The site on this Pseudomonas DUF1652 domain-containing protein poses a mixed chemical problem. A strand offers backbone hydrogen bonds, a neighbouring helix displays greasy and charged side chains together, and a loop sets an acid beside a base. A binder has to cover the nonpolar surface without stranding polar groups that would otherwise be in water.

Target sequence: MKCMSLPRACELINIYFQPLAFEAALDAPQSLHACVFDPASGERLLTVLGIHCNTSPTLHDVKRIIRTIESDLQIVMPSVRSGALPATL

Starting minibinder, 85 residues: SNLAIYFIIAYGMLNGMSEEEVEKNALKIAKEFFKALKKSGKNLRMRFKFGKRSVEVDFSSRKFSPKEIAEIILRFYRKFKREAQ

Co-folded model of the target and the binder:
């Protein structure tokens, strides 16, 4: 399985969550935290802590991280409450 | 944590309750949080804990009713309950 740099992984995640803003960093060797922001206001919508991730994630790791964040985000921002996600879900 | 005040909701707080009891407790927590949020503004967050993973939600940037906050609590509880199985 081909690995990528953590900055590259974060870039892919950011692209997936457009137009929302996304930031992430390792806060321990195997633990990632991620913040999702409303681009219009710059305010933090969600912080997900304790995501398993290392410094050389694979594409499978990136997909897992995206699913984790998306699941939590859909709880906080259901389609009827946000213009950032499709209303048809 | 930093200087923020946190409402912490651990999965075990609600585990073992009937669906009706979980809903009543979530609404009670949400009403208490809503009152505190109006007093403290952006220094109050809700943190949902399950094992090593946590989710923090900032309700101050969007207008949420106590009922909407309760529904978010219930959805995280149900998600974490499913993940525990």
């Amino acid at each position: 399985m081909k690995c990528m740099s953590l900055p590259r992984a974060c870039e892919l995640i950011n692209i997936y969550f457009q137009p929302l803003a996304f930031e992430a960093a390792l806060d321990a060797p195997q633990s990632l935290h991620a913040c999702v922001f409303d681009p219009a206001s710059g305010e933090r919508l969600l912080t997900v802590l304790g995501i398993h991730c290392n410094t050389s994630p694979t594409l499978h790791d990136v997909k897992r991280i995206i699913r984790t964040i998306e699941s939590d985000l859909q709880i906080v921002m259901p389609s009827v409450r946000s213009g950032a996600l499709p209303a048809t879900l | 944590s930093n200087l923020a005040i946190y409402f912490i909701i651990a999965y075990g707080m609600l585990n073992g309750m009937s669906e009706e009891e979980v809903e009543k407790n979530a609404l009670k927590i949400a009403k208490e949080f809503f009152k505190a949020l109006k007093k403290s503004g952006k220094n109050l967050r809700m943190r949902f804990k399950f094992g090593k993973r946590s989710v923090e939600v900032d309700f101050s940037s969007r207008k949420f009713s106590p009922k909407e906050i309760a529904e978010i609590i219930l959805r995280f509880y149900r998600k974490f309950k499913r993940e525990a199985q």

The structures and every change in binding described here are computed, and none has been checked by measurement.

At the start, the binder's third strand pairs with target T47 and L49, while its second helix lies against target S71, D72, I75 and V76. Substitutions are always in the binder, and each mutant is built from and compared with the best design so far.

## Mutant 1: S54A

With S54A, predicted affinity increases. On the binder's third strand, alanine keeps both the serine's backbone hydrogen bond to target L49 and its packing against that leucine. Dropping the hydroxyl may simply suit a nonpolar neighbour. A54 is carried forward.

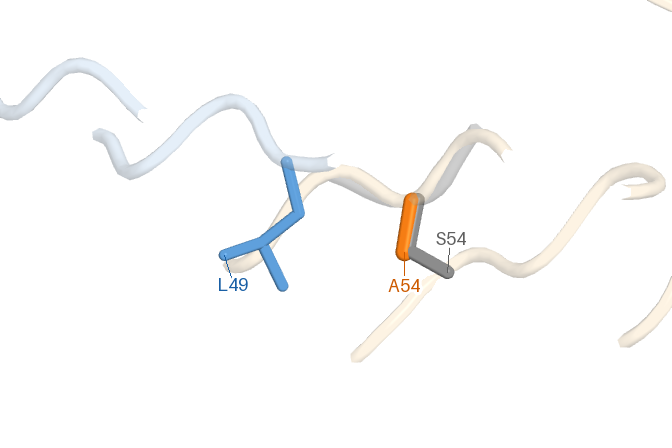
S54A beside target L49, with the old side chain gray, the new one orange and target residues blue. Throughout, dashed lines are the polar contacts of just the one model drawn; the text goes by what most predictions agree on, which may be fewer bonds.

## Mutant 2: E56D, V57Q, S60G

This mutant is predicted to bind worse. The shorter D56 keeps its backbone bond to target T47 but no longer packs against target L49. Q57 still meets target V76, now with a polar side chain, and G60 in the following loop only grazes target E43. Poorer nonpolar coverage is a plausible cause, though the three effects cannot be separated.

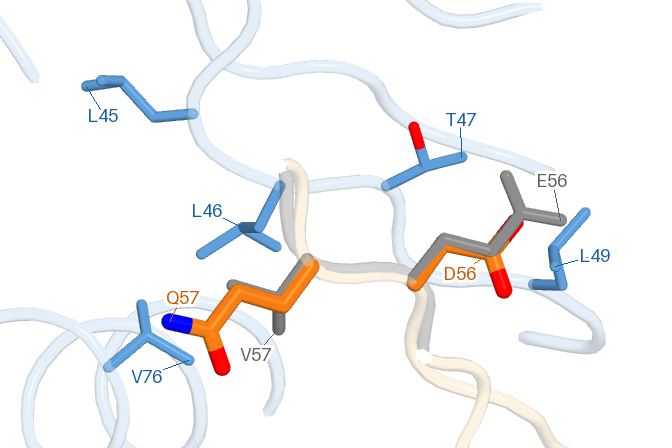
E56D and V57Q with target L45, L46, T47, L49 and V76.

## Mutant 3: K52E

K52E leaves predicted binding about the same. Either side chain at this loop position only brushes target L49 and G50, so reversing the charge probably has little to act on. K52 stays.

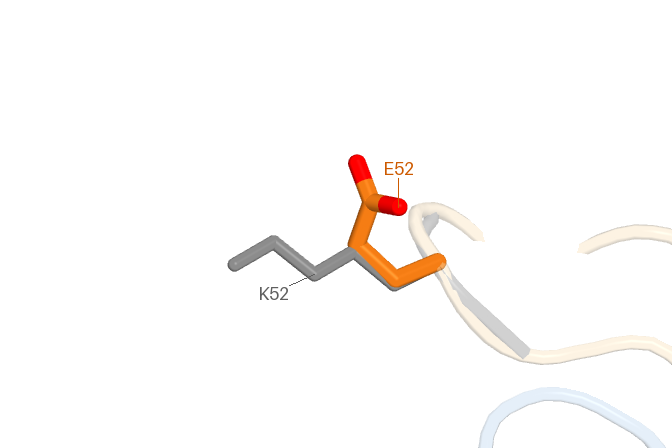
K52E, with no target residue near enough to draw.

## Mutant 4: F76N

Predicted binding is weaker with F76N. From the binder's second helix, the phenylalanine ring spans target D72, I75 and V76, whereas asparagine reaches only I75. A small polar amide likely covers this patch poorly, and new polar contacts elsewhere do not make up the difference.

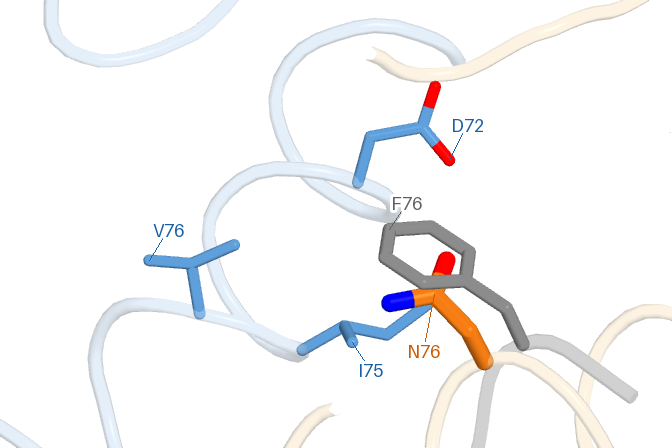
F76N with target D72, I75 and V76.

## Mutant 5: F76R

F76R is predicted to bind far worse. Arginine forms a salt bridge with target D72 and still touches target I75, but loses target V76. Together with the asparagine result, this suggests that the position needs nonpolar bulk, which an extra ion pair cannot replace.

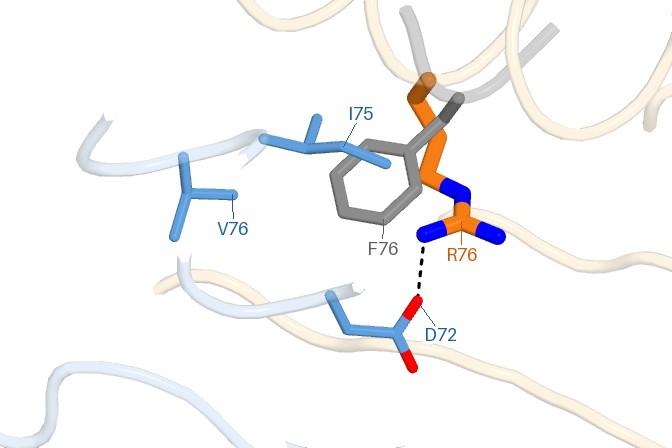
F76R with target D72, I75 and V76.

## Mutant 6: S61D, R62T, I72V

Predicted affinity is essentially unchanged. In the binder's loop, D61 gives up packing on target E43 and T62 gives up target M77. On the helix, the smaller V72 leaves target V76 and only skims target I75 and S79. Binder K63 gains a salt bridge to target E43, which may offset these losses. None of the three is kept.

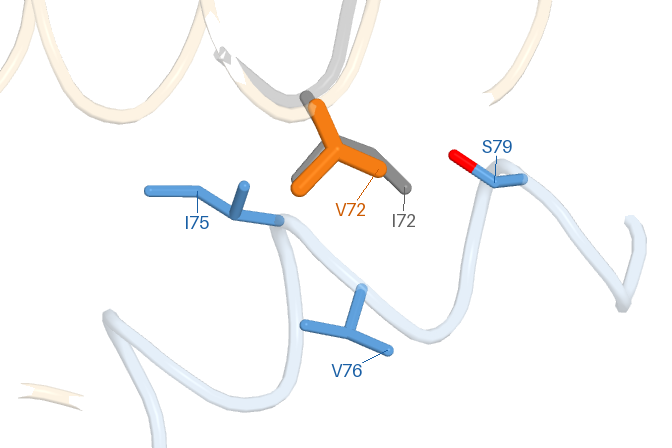
I72V with target I75, V76 and S79.

## Mutant 7: R53N, S61Y, K79Y

Here predicted affinity decreases sharply. The complex cannot be modelled reliably, so only the old contacts offer clues. Binder R53 on the strand and K79 on the helix both formed salt bridges with target D72, and K79 also hydrogen-bonded to target S71. Removing both positive charges is a likely cause, but the bulky Y61 in the loop could contribute.

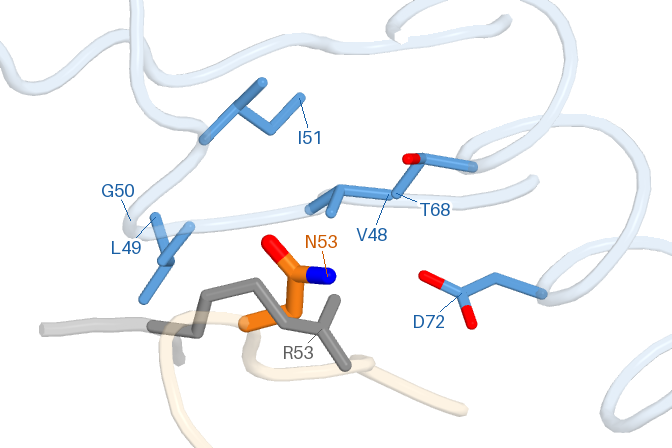
R53N with target V48, L49, G50, I51, T68 and D72.

## Mutant 8: R45L

R45L makes no clear difference to predicted binding. Arginine on the binder's second strand sits near the like-charged target R44, while leucine has no lasting contact. Any repulsion seems mild, perhaps because water screens it, and R45 remains.

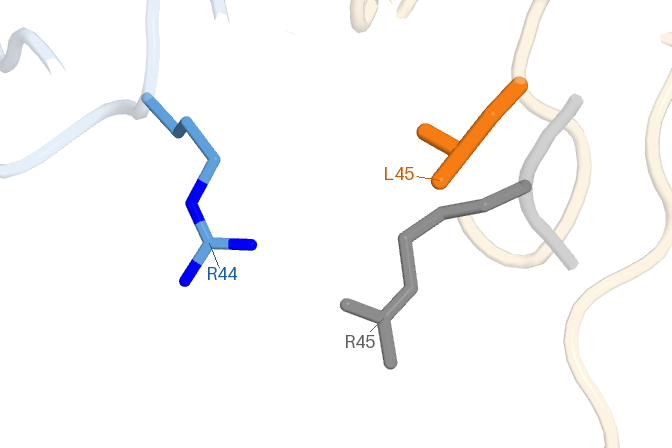
R45L near target R44.

## Mutant 9: R53I, R62L, F76V

The mutant is predicted to bind much worse. No dependable pose emerges. The substitutions remove the charge that paired with target D72, the loop arginine that rested on target M77, and the ring over target I75 and V76. All three newcomers are hydrophobic, so greasiness alone appears insufficient, though no single one can be blamed.

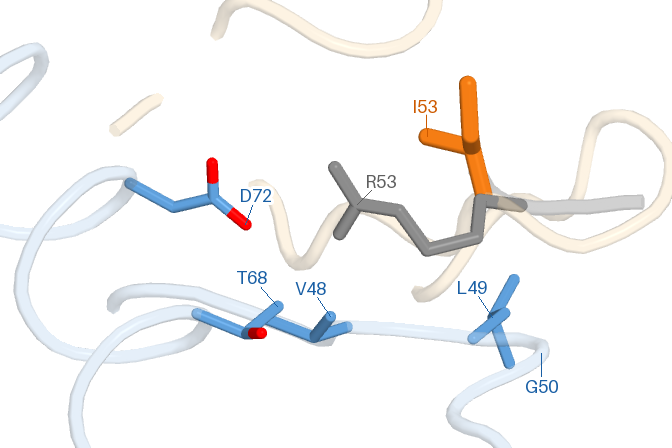
R53I, laid onto the earlier design's pose, with target V48, L49, G50, T68 and D72.

## Mutant 10: K42Y

With K42Y, predicted binding is weaker. Neither residue at this binder loop position makes a stable contact with the target, so the contacts do not explain the result.

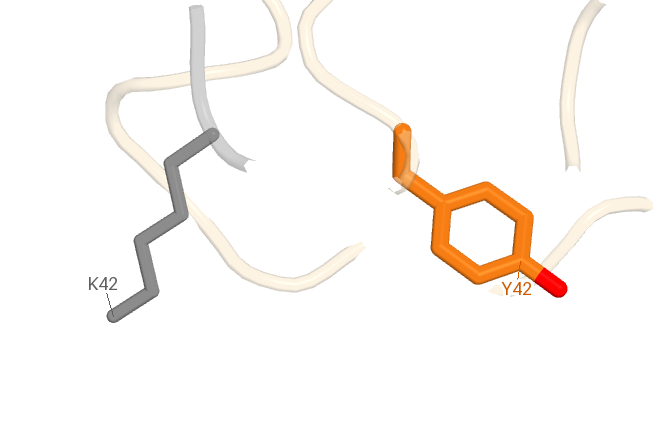
K42Y, with the old binder laid onto the new pose and no target residue close enough to show.

## Mutant 11: F64L

Predicted affinity holds roughly steady with F64L. Neither side chain at this loop position consistently touches the target. Nearby binder R62 gains packing on target V76 without evident benefit, and F64 stays.

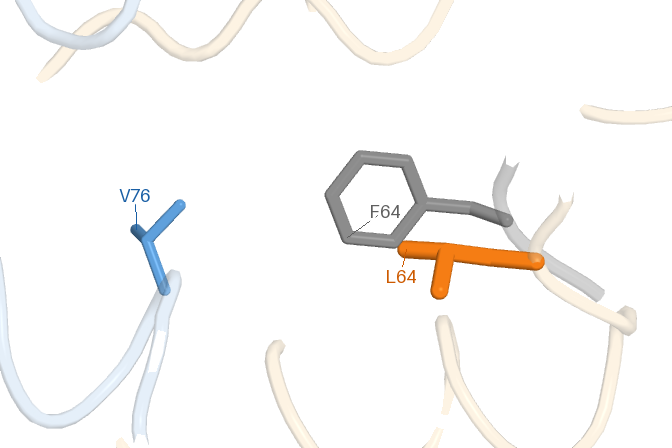
F64L near target V76.

## Mutant 12: S61Q

S61Q is predicted to bind about as well as the best design so far. Glutamine lies against target E43 just as serine does, so a longer polar side chain seems to add nothing. It is not adopted.

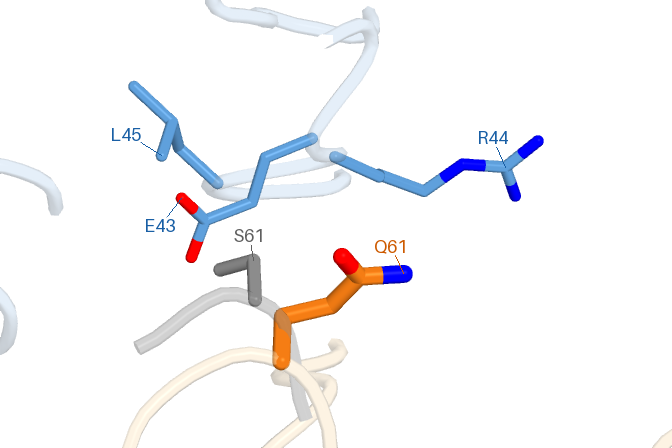
S61Q with target E43, R44 and L45.

## Mutant 13: S61P

Predicted affinity increases with S61P. Proline loses the packing on target E43, but binder N43 now hydrogen-bonds to that glutamate and binder D58 packs on target R44. Since glutamine here was neutral, the gain may come from proline restricting the loop's backbone and repositioning its neighbours. P61 joins A54 in the best design so far.

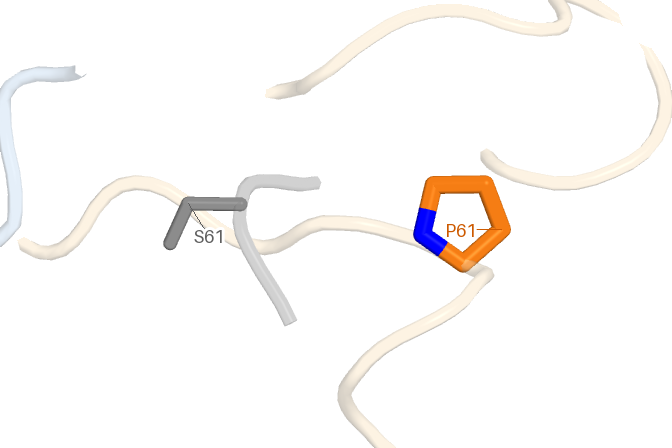
S61P, with the old binder laid onto the new pose and no target residue within drawing range.

## Mutant 14: E56V, R75F, K79R

Predicted binding is far weaker. V56 keeps the backbone bond to target T47 but loses the glutamate's salt bridge to target R44 and its packing on target L49. F75 touches target I75, as arginine did. R79 retains the polar bonds to target S71 and D72 but comes off target I75. Binder R53 also loses target D72, and binder F76 loses target V76, so the damage appears spread across strand and helix.

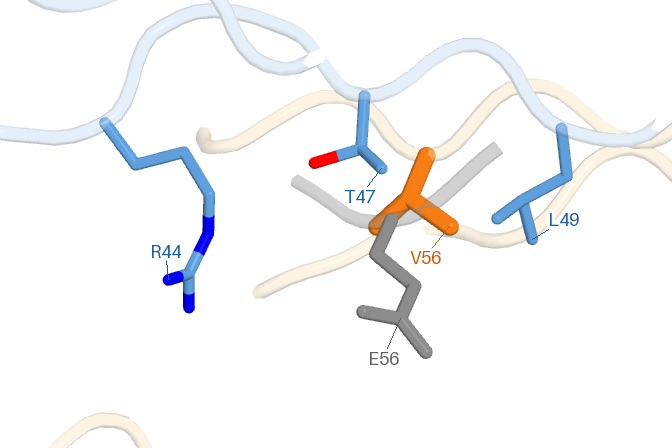
E56V with target R44, T47 and L49.

## Mutant 15: I72L

I72L is predicted to bind worse. This helix side chain shifts from target V76 to target I75. Binder K79 loses its hydrogen bond to target S71, and binder D58 loses its backbone bond to target L45 and its packing on target R44. Leucine matches isoleucine in size, so its different branching may be unsettling the fit.

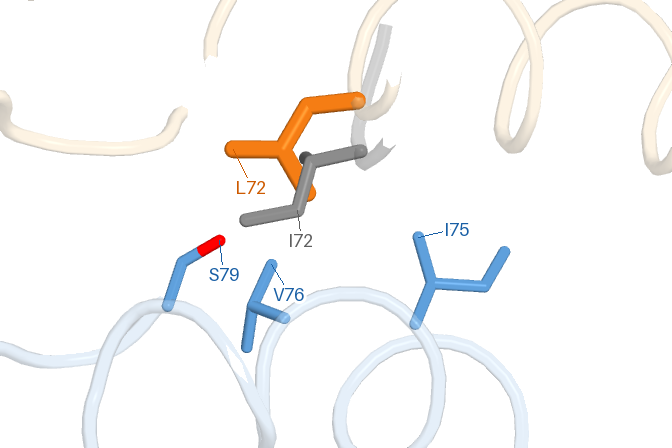
I72L with target I75, V76 and S79.

## Mutant 16: N25L, F50L, R75E

For this mutant, predicted binding is stronger. L25 in the first helix and L50 in the second strand have no persistent target contact, like the residues they replace. E75 packs on target I75 as arginine did, presumably through its methylene groups. Binder R53 gains packing on target T68 and K79 on target S71, while binder N43 and D58 lose contacts. The binder may be settling differently against the target helix, but no one substitution can take the credit. All three are carried forward.

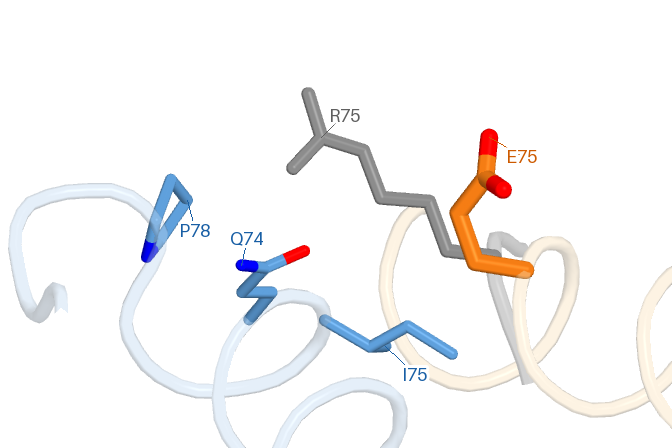
R75E with target Q74, I75 and P78.

## Mutant 17: S18T, M46L, K52E

Predicted affinity decreases. T18 in a loop and L46 in the second strand make no regular target contact, and E52 again only brushes target L49 and G50. Binder R53 slips off target G50 and T68, and binder D58 trades its salt bridge with target R44 for packing. K52E alone was neutral earlier, which hints at an indirect effect of the other two.

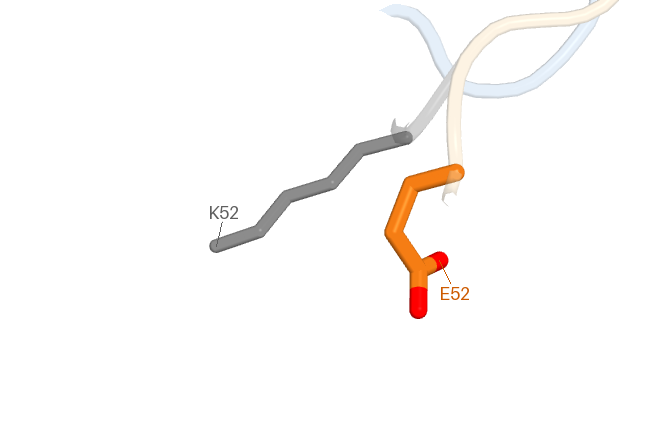
K52E, with no target residue close enough to appear.

## Mutant 18: K24E, F76L, K79V

This combination is predicted to bind far worse. E24 makes no steady target contact. L76 reaches only target I75, abandoning target D72 and V76. V79 also keeps only target I75, losing the hydrogen bond to target S71 and the salt bridge to target D72. Both helix positions probably need their reach, although their shares of the loss are unknown.

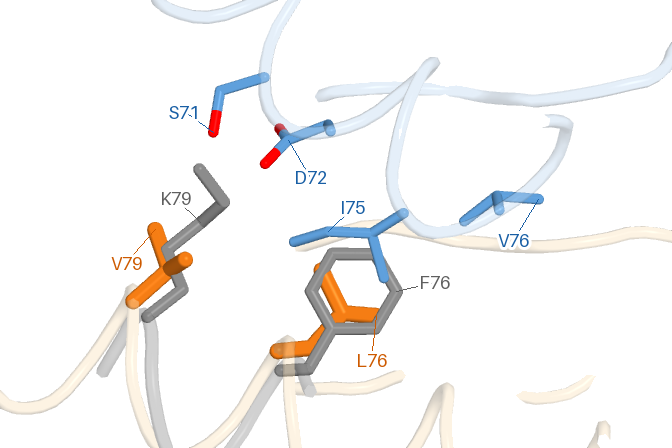
K79V and F76L with target S71, D72, I75 and V76.

## Mutant 19: K63R

K63R leaves predicted affinity much as it was. Both bases form a salt bridge from the binder's loop to target E43, so either seems adequate. K63 is retained.

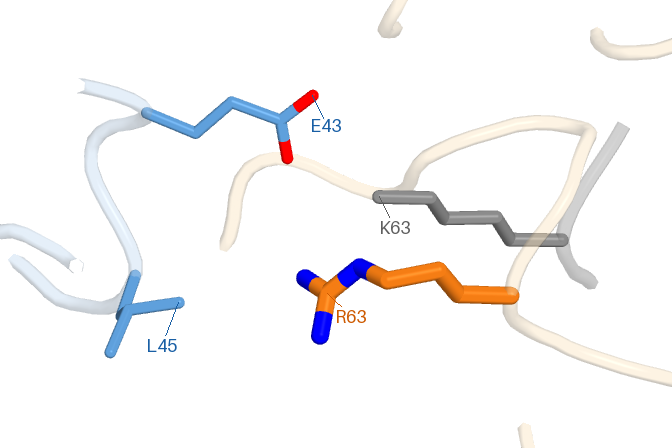
K63R with target E43 and L45.

## What the target wants

The best design overall is mutant 16, carrying N25L, F50L, S54A, S61P and R75E. It is predicted to bind far better than the starting design, with a confidently modelled interface.

Final sequence: SNLAIYFIIAYGMLNGMSEEEVEKLALKIAKEFFKALKKSGKNLRMRFKLGKRAVEVDFSPRKFSPKEIAEIILEFYRKFKREAQ

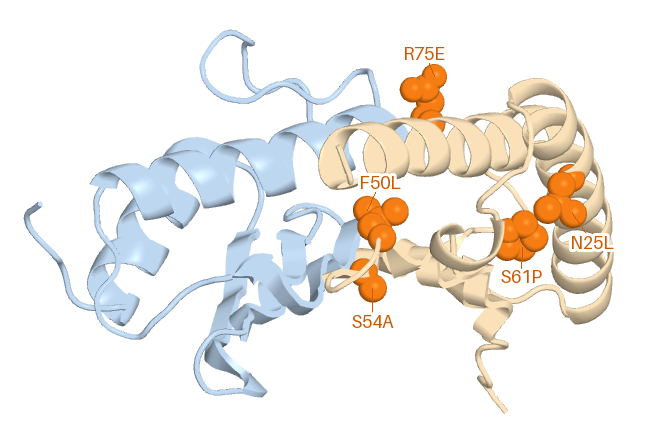
The final complex, with the target pale blue, the binder pale orange and side chains that differ from the start as orange spheres.

The predictions favor a binder strand paired with target T47 and L49, with alanine at binder position 54 and a long side chain such as glutamate at 56 lying across that leucine. They favor nonpolar cover for target I75 and V76, centred on binder F76 and supported by V57 and I72. Target D72 is best flanked by binder R53 and K79, although the evidence for these comes from combined substitutions. Near the target's loop, proline is preferred at binder position 61, while binder D58 and a base at 63 complement target R44 and E43.

The changes to avoid are polar or charged replacements for binder F76, leucine at 72, and combinations that shorten E56 or strip positive charge from around target D72.